Scientist: What is the target, and where does the binder sit on it?

Colleague: It is an AraC family transcriptional regulator from Limosilactobacillus reuteri, or possibly one domain of it. A 92-residue minibinder lies across a mostly helical surface, using its N-terminal loop and its first and third helices. All structures and binding outcomes here are computed, with no experiment behind them.

Scientist: The target sequence is: MKEKYSHNSSLPFSNKEAQISRDLVIAIENRVNNDDEKPSFNFSDLCKELGISSGYGHRVFKKVYGTTPLHFIDREKYKKAQRLLEYSGNSIEEVAYMVGAANVSIFSKQFKKWSGYSPSEYRKQIIKKRSVRSKNQTGYFE

The starting binder, our first reference, is: DDDDDDFFDSNFEEEFKQNYKELANDLKAVKKSGKGSDKEIKDLKDILKALKAYKKAYDASDDGDDAYEIRDDFYDGFIKGSELADAILASQ

Predicted starting complex, target first:
Amino acid sequence: MKEKYSHNSSLPFSNKEAQISRDLVIAIENRVNNDDEKPSFNFSDLCKELGISSGYGHRVFKKVYGTTPLHFIDREKYKKAQRLLEYSGNSIEEVAYMVGAANVSIFSKQFKKWSGYSPSEYRKQIIKKRSVRSKNQTGYFE
Amino acid sequence: DDDDDDFFDSNFEEEFKQNYKELANDLKAVKKSGKGSDKEIKDLKDILKALKAYKKAYDASDDGDDAYEIRDDFYDGFIKGSELADAILASQ
């Protein structure tokens, strides 16, 4: 359990700032994790829905969470892409669509930047790890 | 529609328009308030110029690596400008 304020990591923020930031996170998570359609939103519109300016929303979000809203959104989309790549049957194009990418090439470059692997390479690593686990019979190597 | 051409480009295009317009309006409010110093008003103007320059560089980018960093630079500048404008308008 961390103290509410500490001398080395806490920035003061109000209960109102914490609540606004949490509402923004919930809104982002709901928009990214909606599997029935590609995500189509921007942070400024989420701020409007809460009755705050985009500048205020960006500052409060960064103050409370330590990162920009767009970086946070990209990270949530990246996490979703990882999960979808791990399921069999999803093509790279389908994964790109499900995270709201209109361009598979840009999706692949961004995914590689975040993971170190293209989406196809990442999937191959997951399949290889599952094959090794199913063949592990002793837990010792020769 | 043009807004679906790129995973990050469609979101950033609309984000640029809305955020630039908001900060430009903040500058107008600062000028009307009479609270901003000449230096502070100059700083806000310079930030707005920098935001346009980042948009132009973003539009000229050919792939996601440079575009990603330019986008981050845009948002750092926007946050700085918004913080400055709000501090001026809140001053007594």

What happens with the binder substitutions D4E, E22R and E83S?

Colleague: Asp4, in the loop, grazes target Ala102. Glu22, in helix 1, rests against target Ser53 and Ser54 and hydrogen-bonds to the backbone of Ser54 and Gly55. Glu83, in helix 3, lies against target Arg59. The variant is predicted to be strongly deleterious, with no reliable bound arrangement. Arginine probably cannot replace a carboxylate that accepts backbone hydrogen bonds, though the other substitutions may contribute.

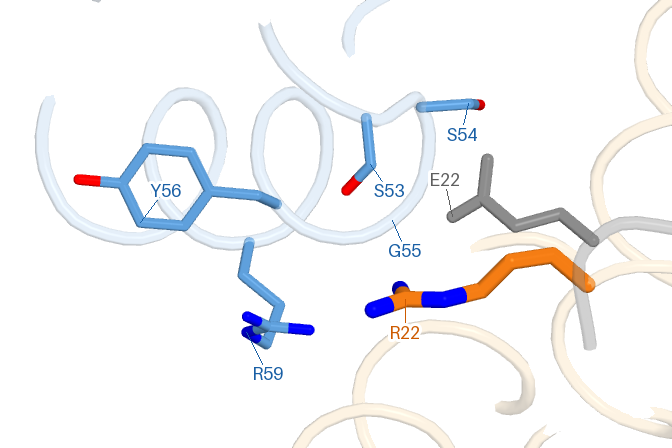
E22R beside target Ser53, Ser54 and Gly55, with the old side chain gray, the new one orange and target residues blue. Throughout, dashed lines are the polar contacts of just the one model drawn; the description keeps to bonds found in a majority of the models.

Scientist: What about E15A, Y75D and I79V?

Colleague: Glu15, in helix 1, hydrogen-bonds to the backbone of target Phe43 and Ser44 and to the Ser44 side chain. In helix 3, Tyr75 contacts target His58 and Leu70, and Ile79 meets that same histidine. Predicted affinity is lower. Ala15 makes no lasting contact, Asp75 hydrogen-bonds to target His58 and touches Thr68, and Val79 meets target His58 and Arg59. These contacts, and others gained at target Lys113 and Trp114, apparently cannot repay the lost carboxylate and aromatic ring.

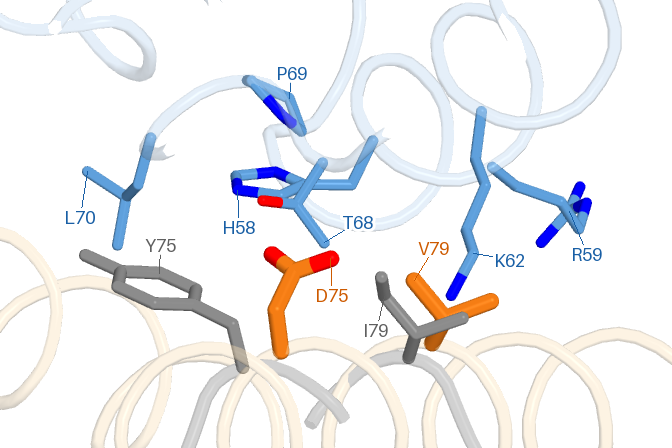
Y75D and I79V near target His58, Arg59, Thr68 and Leu70.

Scientist: And Y68E with D76W, both in helix 3?

Colleague: Tyr68 lies against target Gln110, and Asp76 forms a salt bridge with target Lys62. The pair is predicted to impair binding. Glu68 only brushes target Lys113, and Trp76 hardly reaches target Lys62, so two defined interactions seem to be traded for marginal ones.

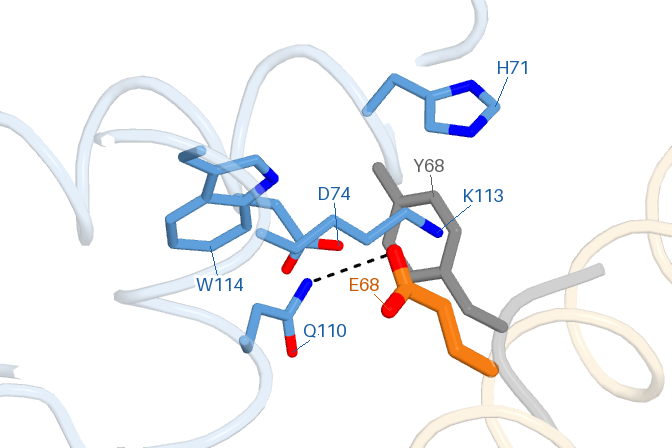
Y68E near target Gln110, Lys113 and Trp114.

Scientist: How do F7L and Q18K fare?

Colleague: Phe7, in the loop, contacts target Lys77, Val99, Gly100 and Ala101. Gln18, in helix 1, hydrogen-bonds to target Ser44 and Asp45. This variant is predicted to be beneficial and becomes the reference. Leu7 settles against target Ile106, while Lys18 makes a salt bridge with target Asp45. Either the charge pairing or the new aliphatic contact could account for the gain.

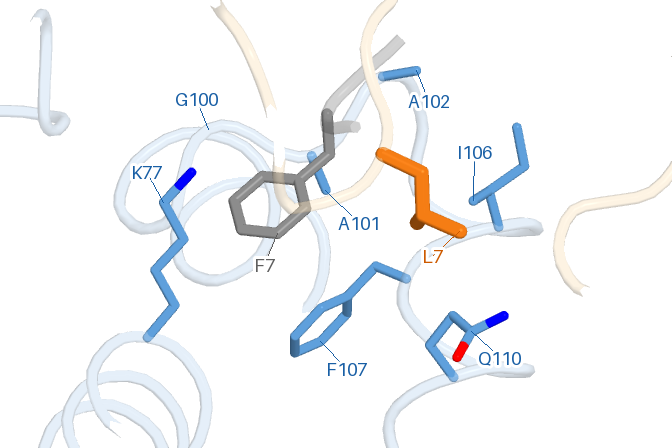
F7L among target Lys77, Ala101 and Ile106.

Scientist: What do K18M and E22L do?

Colleague: Lys18 holds that salt bridge to target Asp45, and Glu22 still bonds to the target backbone at Ser54 and Gly55. Predicted affinity is much lower, and the binder cannot be placed with confidence. Both replacements are nonpolar, which plausibly strips helix 1 of two polar anchors at once.

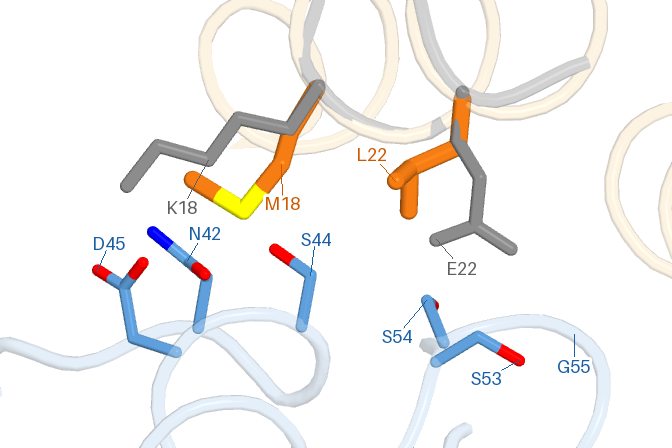
K18M and E22L, overlaid on the reference pose, near target Asp45, Ser54 and Gly55.

Scientist: Suppose E22M comes with F78V?

Colleague: Glu22 and Phe78, the latter in helix 3, converge on target Ser54 and Gly55, one through hydrogen bonds and the other through packing. The combination is predicted to impair binding severely, leaving no trustworthy complex. Methionine lacks the carboxylate and valine the ring's reach, so the binder may lose this patch from both sides.

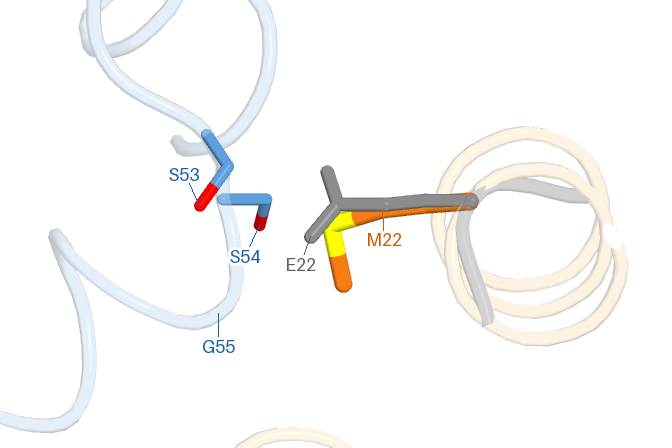
E22M, overlaid on the reference pose, beside target Ser53, Ser54 and Gly55.

Scientist: What follows from Y68K and I79M?

Colleague: In the reference, Tyr68 only skims target Asp74 and Gln110, while Ile79 contacts target His58 and Arg59. Predicted affinity is higher, and both substitutions are carried forward. Met79 keeps those partners and adds target Lys62. Lys68 grazes target Trp114, and binder Asp72 loses its hydrogen bond to target His71. The longer, flexible methionine may fit this surface better, although its effect is not isolated.

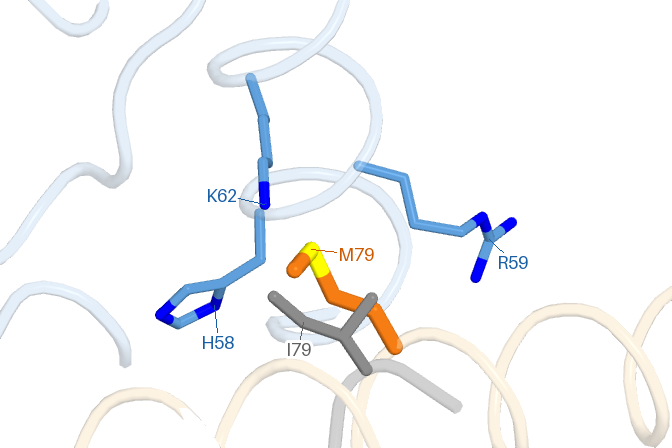
I79M beside target His58, Arg59 and Lys62.

Scientist: And D9E with E15G?

Colleague: Asp9, in the loop, pairs with target Lys77, and Glu15 has its hydrogen bonds to target Phe43 and Ser44. The variant is predicted to be highly deleterious, and no dependable pose emerges. D9E preserves the charge, so suspicion falls more on glycine, which removes the bonding side chain and tends to destabilize helices.

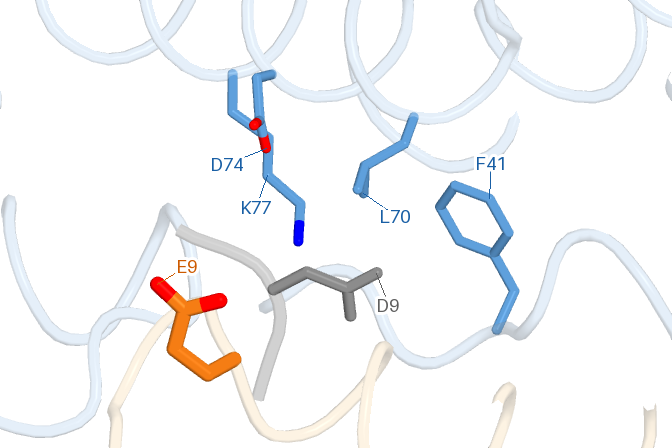
D9E, overlaid on the reference pose, near target Phe41, Asp74 and Lys77.

Scientist: How about D3A, E15D and F78W?

Colleague: Asp3, in the loop, lightly touches target Ala102. Glu15 bonds to target Phe43 and Ser44, and Phe78 covers target Ser54 and Gly55. Predicted affinity is far lower, with no credible complex to inspect. Aspartate may be too short to make the glutamate's bonds despite sharing its charge, or tryptophan too bulky so close to the target backbone.

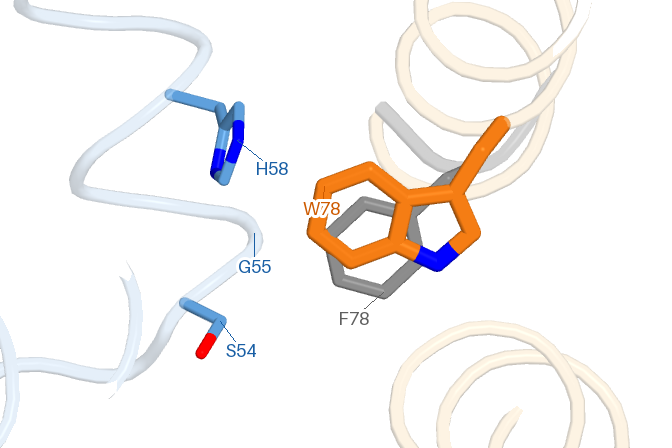
F78W beside target Ser54, Gly55 and His58.

Scientist: What comes of D3F, D4G and E14D?

Colleague: Asp3 grazes target Ala102, Asp4 has no consistent partner, and Glu14, in helix 1, brushes target Asn42. This set is predicted to be neutral, so the reference stays. Phe3 finds no stable contact, Gly4 skims target Gln110, and Asp14 still brushes target Asn42, which binder Asn11 now leaves. Exchanging such peripheral contacts seems to matter little.

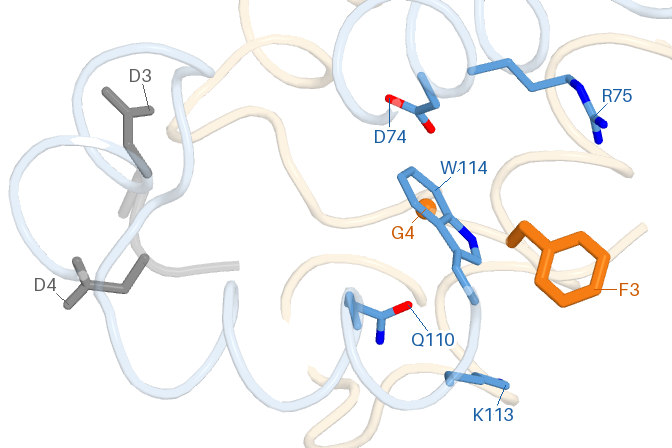
D3F and D4G near target Asp74, Gln110 and Trp114, with the reference binder overlaid on the variant's pose.

Scientist: And L7D, E15K and K18R?

Colleague: Leu7 now lightly contacts target Ile106 and Gln110. Glu15 bonds to target Phe43 and Ser44, while Lys18 lies against target Ser44 and pairs with Asp45. Together the substitutions are predicted to impair binding greatly. The binder has no convincing placement, and the charge reversal at position 15 is a likely cause, since lysine's side chain cannot accept those hydrogen bonds.

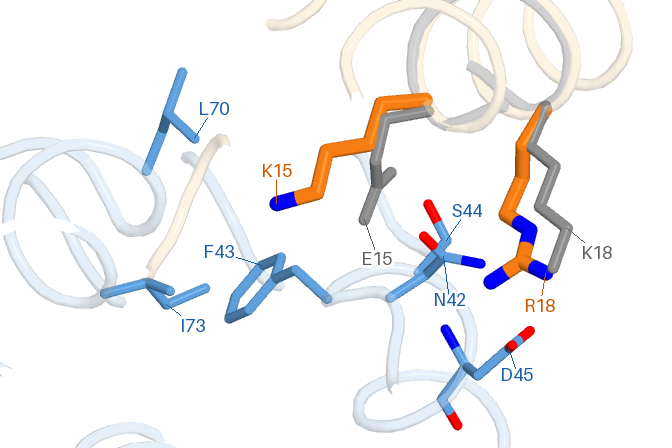
E15K and K18R, overlaid on the reference pose, near target Phe43, Ser44 and Asp45.

Scientist: What is expected of D4N, L7I and D76W?

Colleague: Asp4 lacks a regular partner, Leu7 skims target Ile106 and Gln110, and Asp76 bridges to target Lys62. Predicted affinity is much lower. Ile7 rests against target Gln110, neither Asn4 nor Trp76 holds a contact, and binder Asn11 leaves target Asn42. Losing the salt bridge may matter, as in the earlier D76W variant, but the contacts do not readily explain so large a drop.

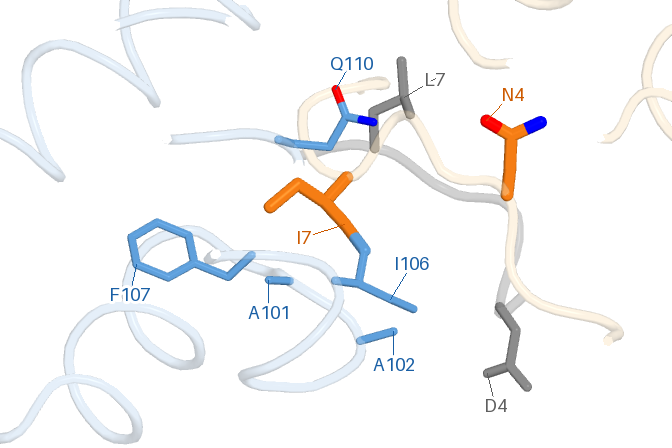
L7I and D4N near target Ala102, Ile106 and Gln110.

Scientist: What about D3F, D5F and D6Y?

Colleague: Among these loop aspartates, Asp3 grazes target Ala102, Asp5 has no lasting contact, and Asp6 brushes target Ile106. The variant is predicted to improve binding and becomes the reference. The pose shifts, with Phe3 against target Asp74, Arg75, Tyr78 and Trp114, and Phe5 among target Asp74, Lys77, Tyr78, Phe107, Gln110 and Phe111. The backbones of binder Asp4 and Tyr6 hydrogen-bond to target Gln110. Binder Leu7 gains target Lys77, while binder Phe8 gives up target Asp74, Lys77 and Val99.

Covering this aromatic patch with rings probably drives the gain. D3F also appears in the neutral variant, so its value seems to depend on its neighbors.

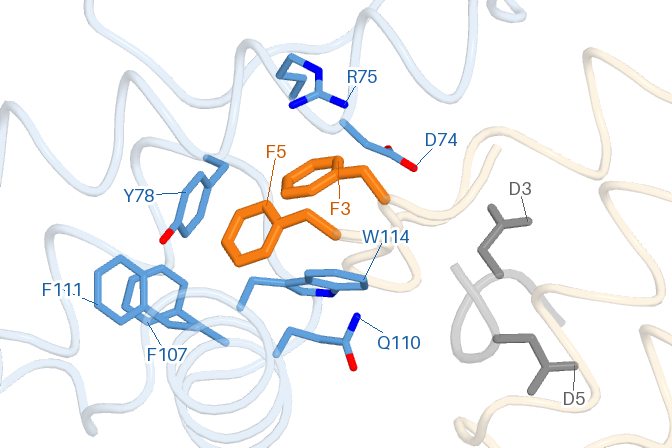
D3F and D5F among target Tyr78, Phe107, Phe111 and Trp114, with the earlier binder overlaid on the variant's pose.

Scientist: How do D4W, K18N and E22S compare with that?

Colleague: Asp4 now touches target Trp114 as well as bonding to Gln110. Lys18 pairs with target Asp45, and Glu22 bonds to target Ser54 and Gly55. The set is predicted to be strongly deleterious, without a reliable docked structure. Asparagine and serine are shorter and uncharged, so they probably cannot keep the helix 1 interactions, and tryptophan might also disturb the loop.

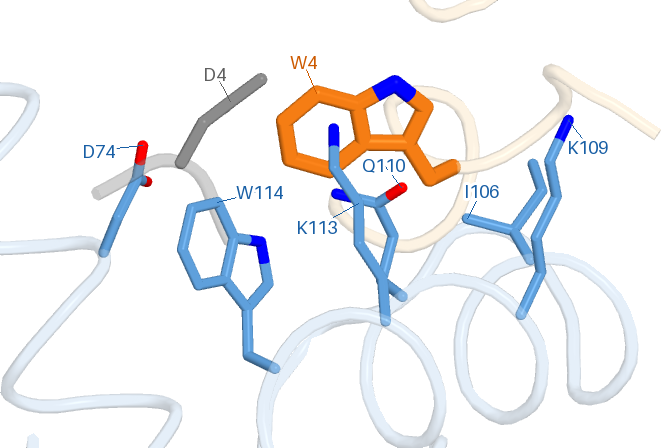
D4W, overlaid on the reference pose, near target Gln110, Lys113 and Trp114.

Scientist: And F78Y with E83H?

Colleague: Phe78 sits against target Ser54 and Gly55, and Glu83 against target Arg59. Predicted affinity is sharply lower, and the binding arrangement becomes uncertain. There may be no room for tyrosine's hydroxyl, or removing a negative charge beside the arginine may be costly. This pair cannot distinguish the two.

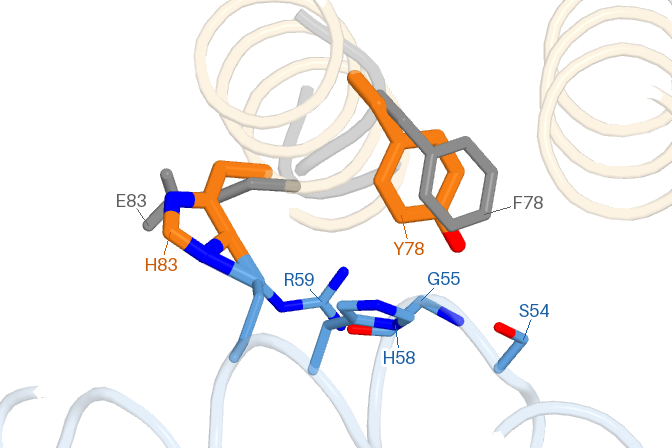
F78Y and E83H near target Ser54, Gly55 and Arg59.

Scientist: What happens with F3W and E15I?

Colleague: Phe3 contacts target Asp74, Arg75, Tyr78 and Trp114, while Glu15 retains its bonds to target Phe43 and Ser44. These substitutions are predicted to impair binding severely, and no well-defined complex results. Isoleucine's side chain cannot hydrogen-bond, which fits the other losses involving position 15, though the larger ring at position 3 could contribute.

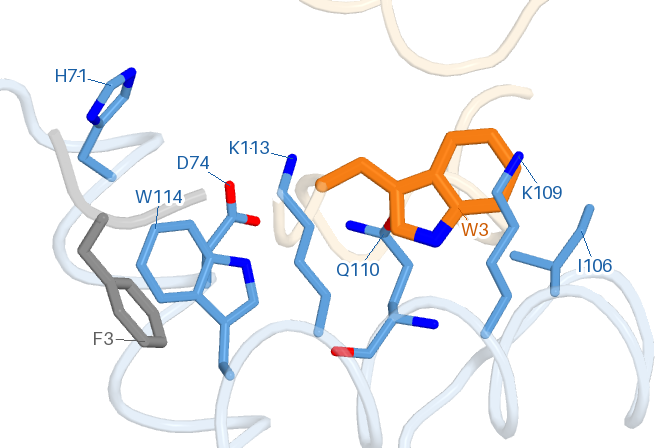
F3W, overlaid on the reference pose, near target Asp74, Gln110 and Trp114.

Scientist: And F3D with M79D?

Colleague: Phe3 occupies that same patch around target Tyr78 and Trp114, and Met79 lies against target His58 and Arg59. The variant is predicted to be deleterious. Asp3 only grazes target His71 and Arg75, binder Asp4 loses target Gln110 and Trp114, and binder Phe5 loses target Asp74. Asp79 hydrogen-bonds to target His58 and forms a salt bridge with Lys62, and new hydrogen bonds reach target Ser44 and Gly100. The polar gains apparently fail to offset the lost packing.

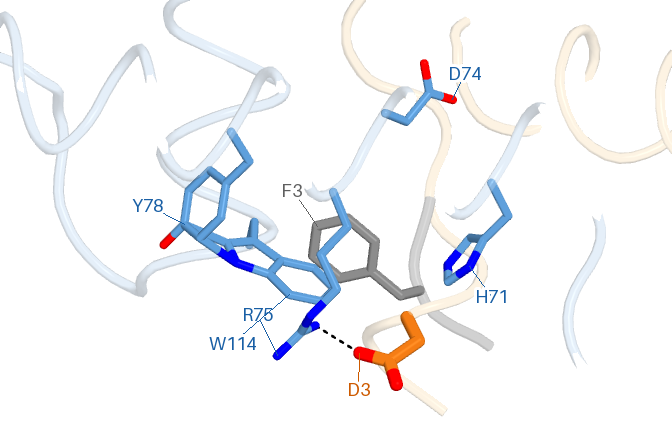
F3D near target His71, Arg75, Tyr78 and Trp114.

Scientist: Which design comes out best overall?

Colleague: The one carrying D3F, D5F, D6Y, F7L, Q18K, Y68K and I79M. Its predicted affinity is far higher than the starting binder's, and its interface is modelled with confidence.

Its sequence is: DDFDFYLFDSNFEEEFKKNYKELANDLKAVKKSGKGSDKEIKDLKDILKALKAYKKAYDASDDGDDAKEIRDDFYDGFMKGSELADAILASQ

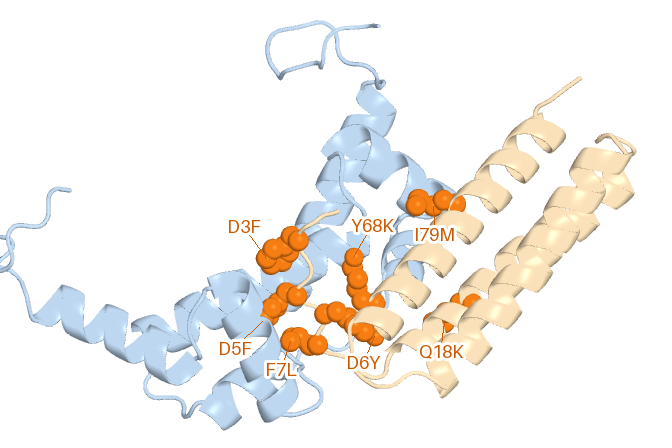
The whole final complex, with the target pale blue, the binder pale orange and side chains that differ from the start as orange spheres.

Scientist: So what does this target want from a binder?

Colleague: In helix 1, the predictions favor glutamates at positions 15 and 22, bonding to the target backbone at Phe43 and Ser44 and at Ser54 and Gly55, respectively, plus a lysine at 18 facing target Asp45. In the loop, they favor phenylalanines at 3 and 5 over target Tyr78, Phe107, Phe111 and Trp114, accompanied by binder Tyr6 and Leu7.

In helix 3, they favor nonpolar packing from Tyr75, Phe78 and Met79 around target Gly55, His58 and Leu70, with acidic residues at binder positions 76 and 83 beside target Lys62 and Arg59.

They disfavor replacing either helix 1 anchoring glutamate, even with aspartate at 15, altering the ring at 78, or putting tryptophan at 76. Because every variant combines substitutions, each of these single-position preferences remains an inference.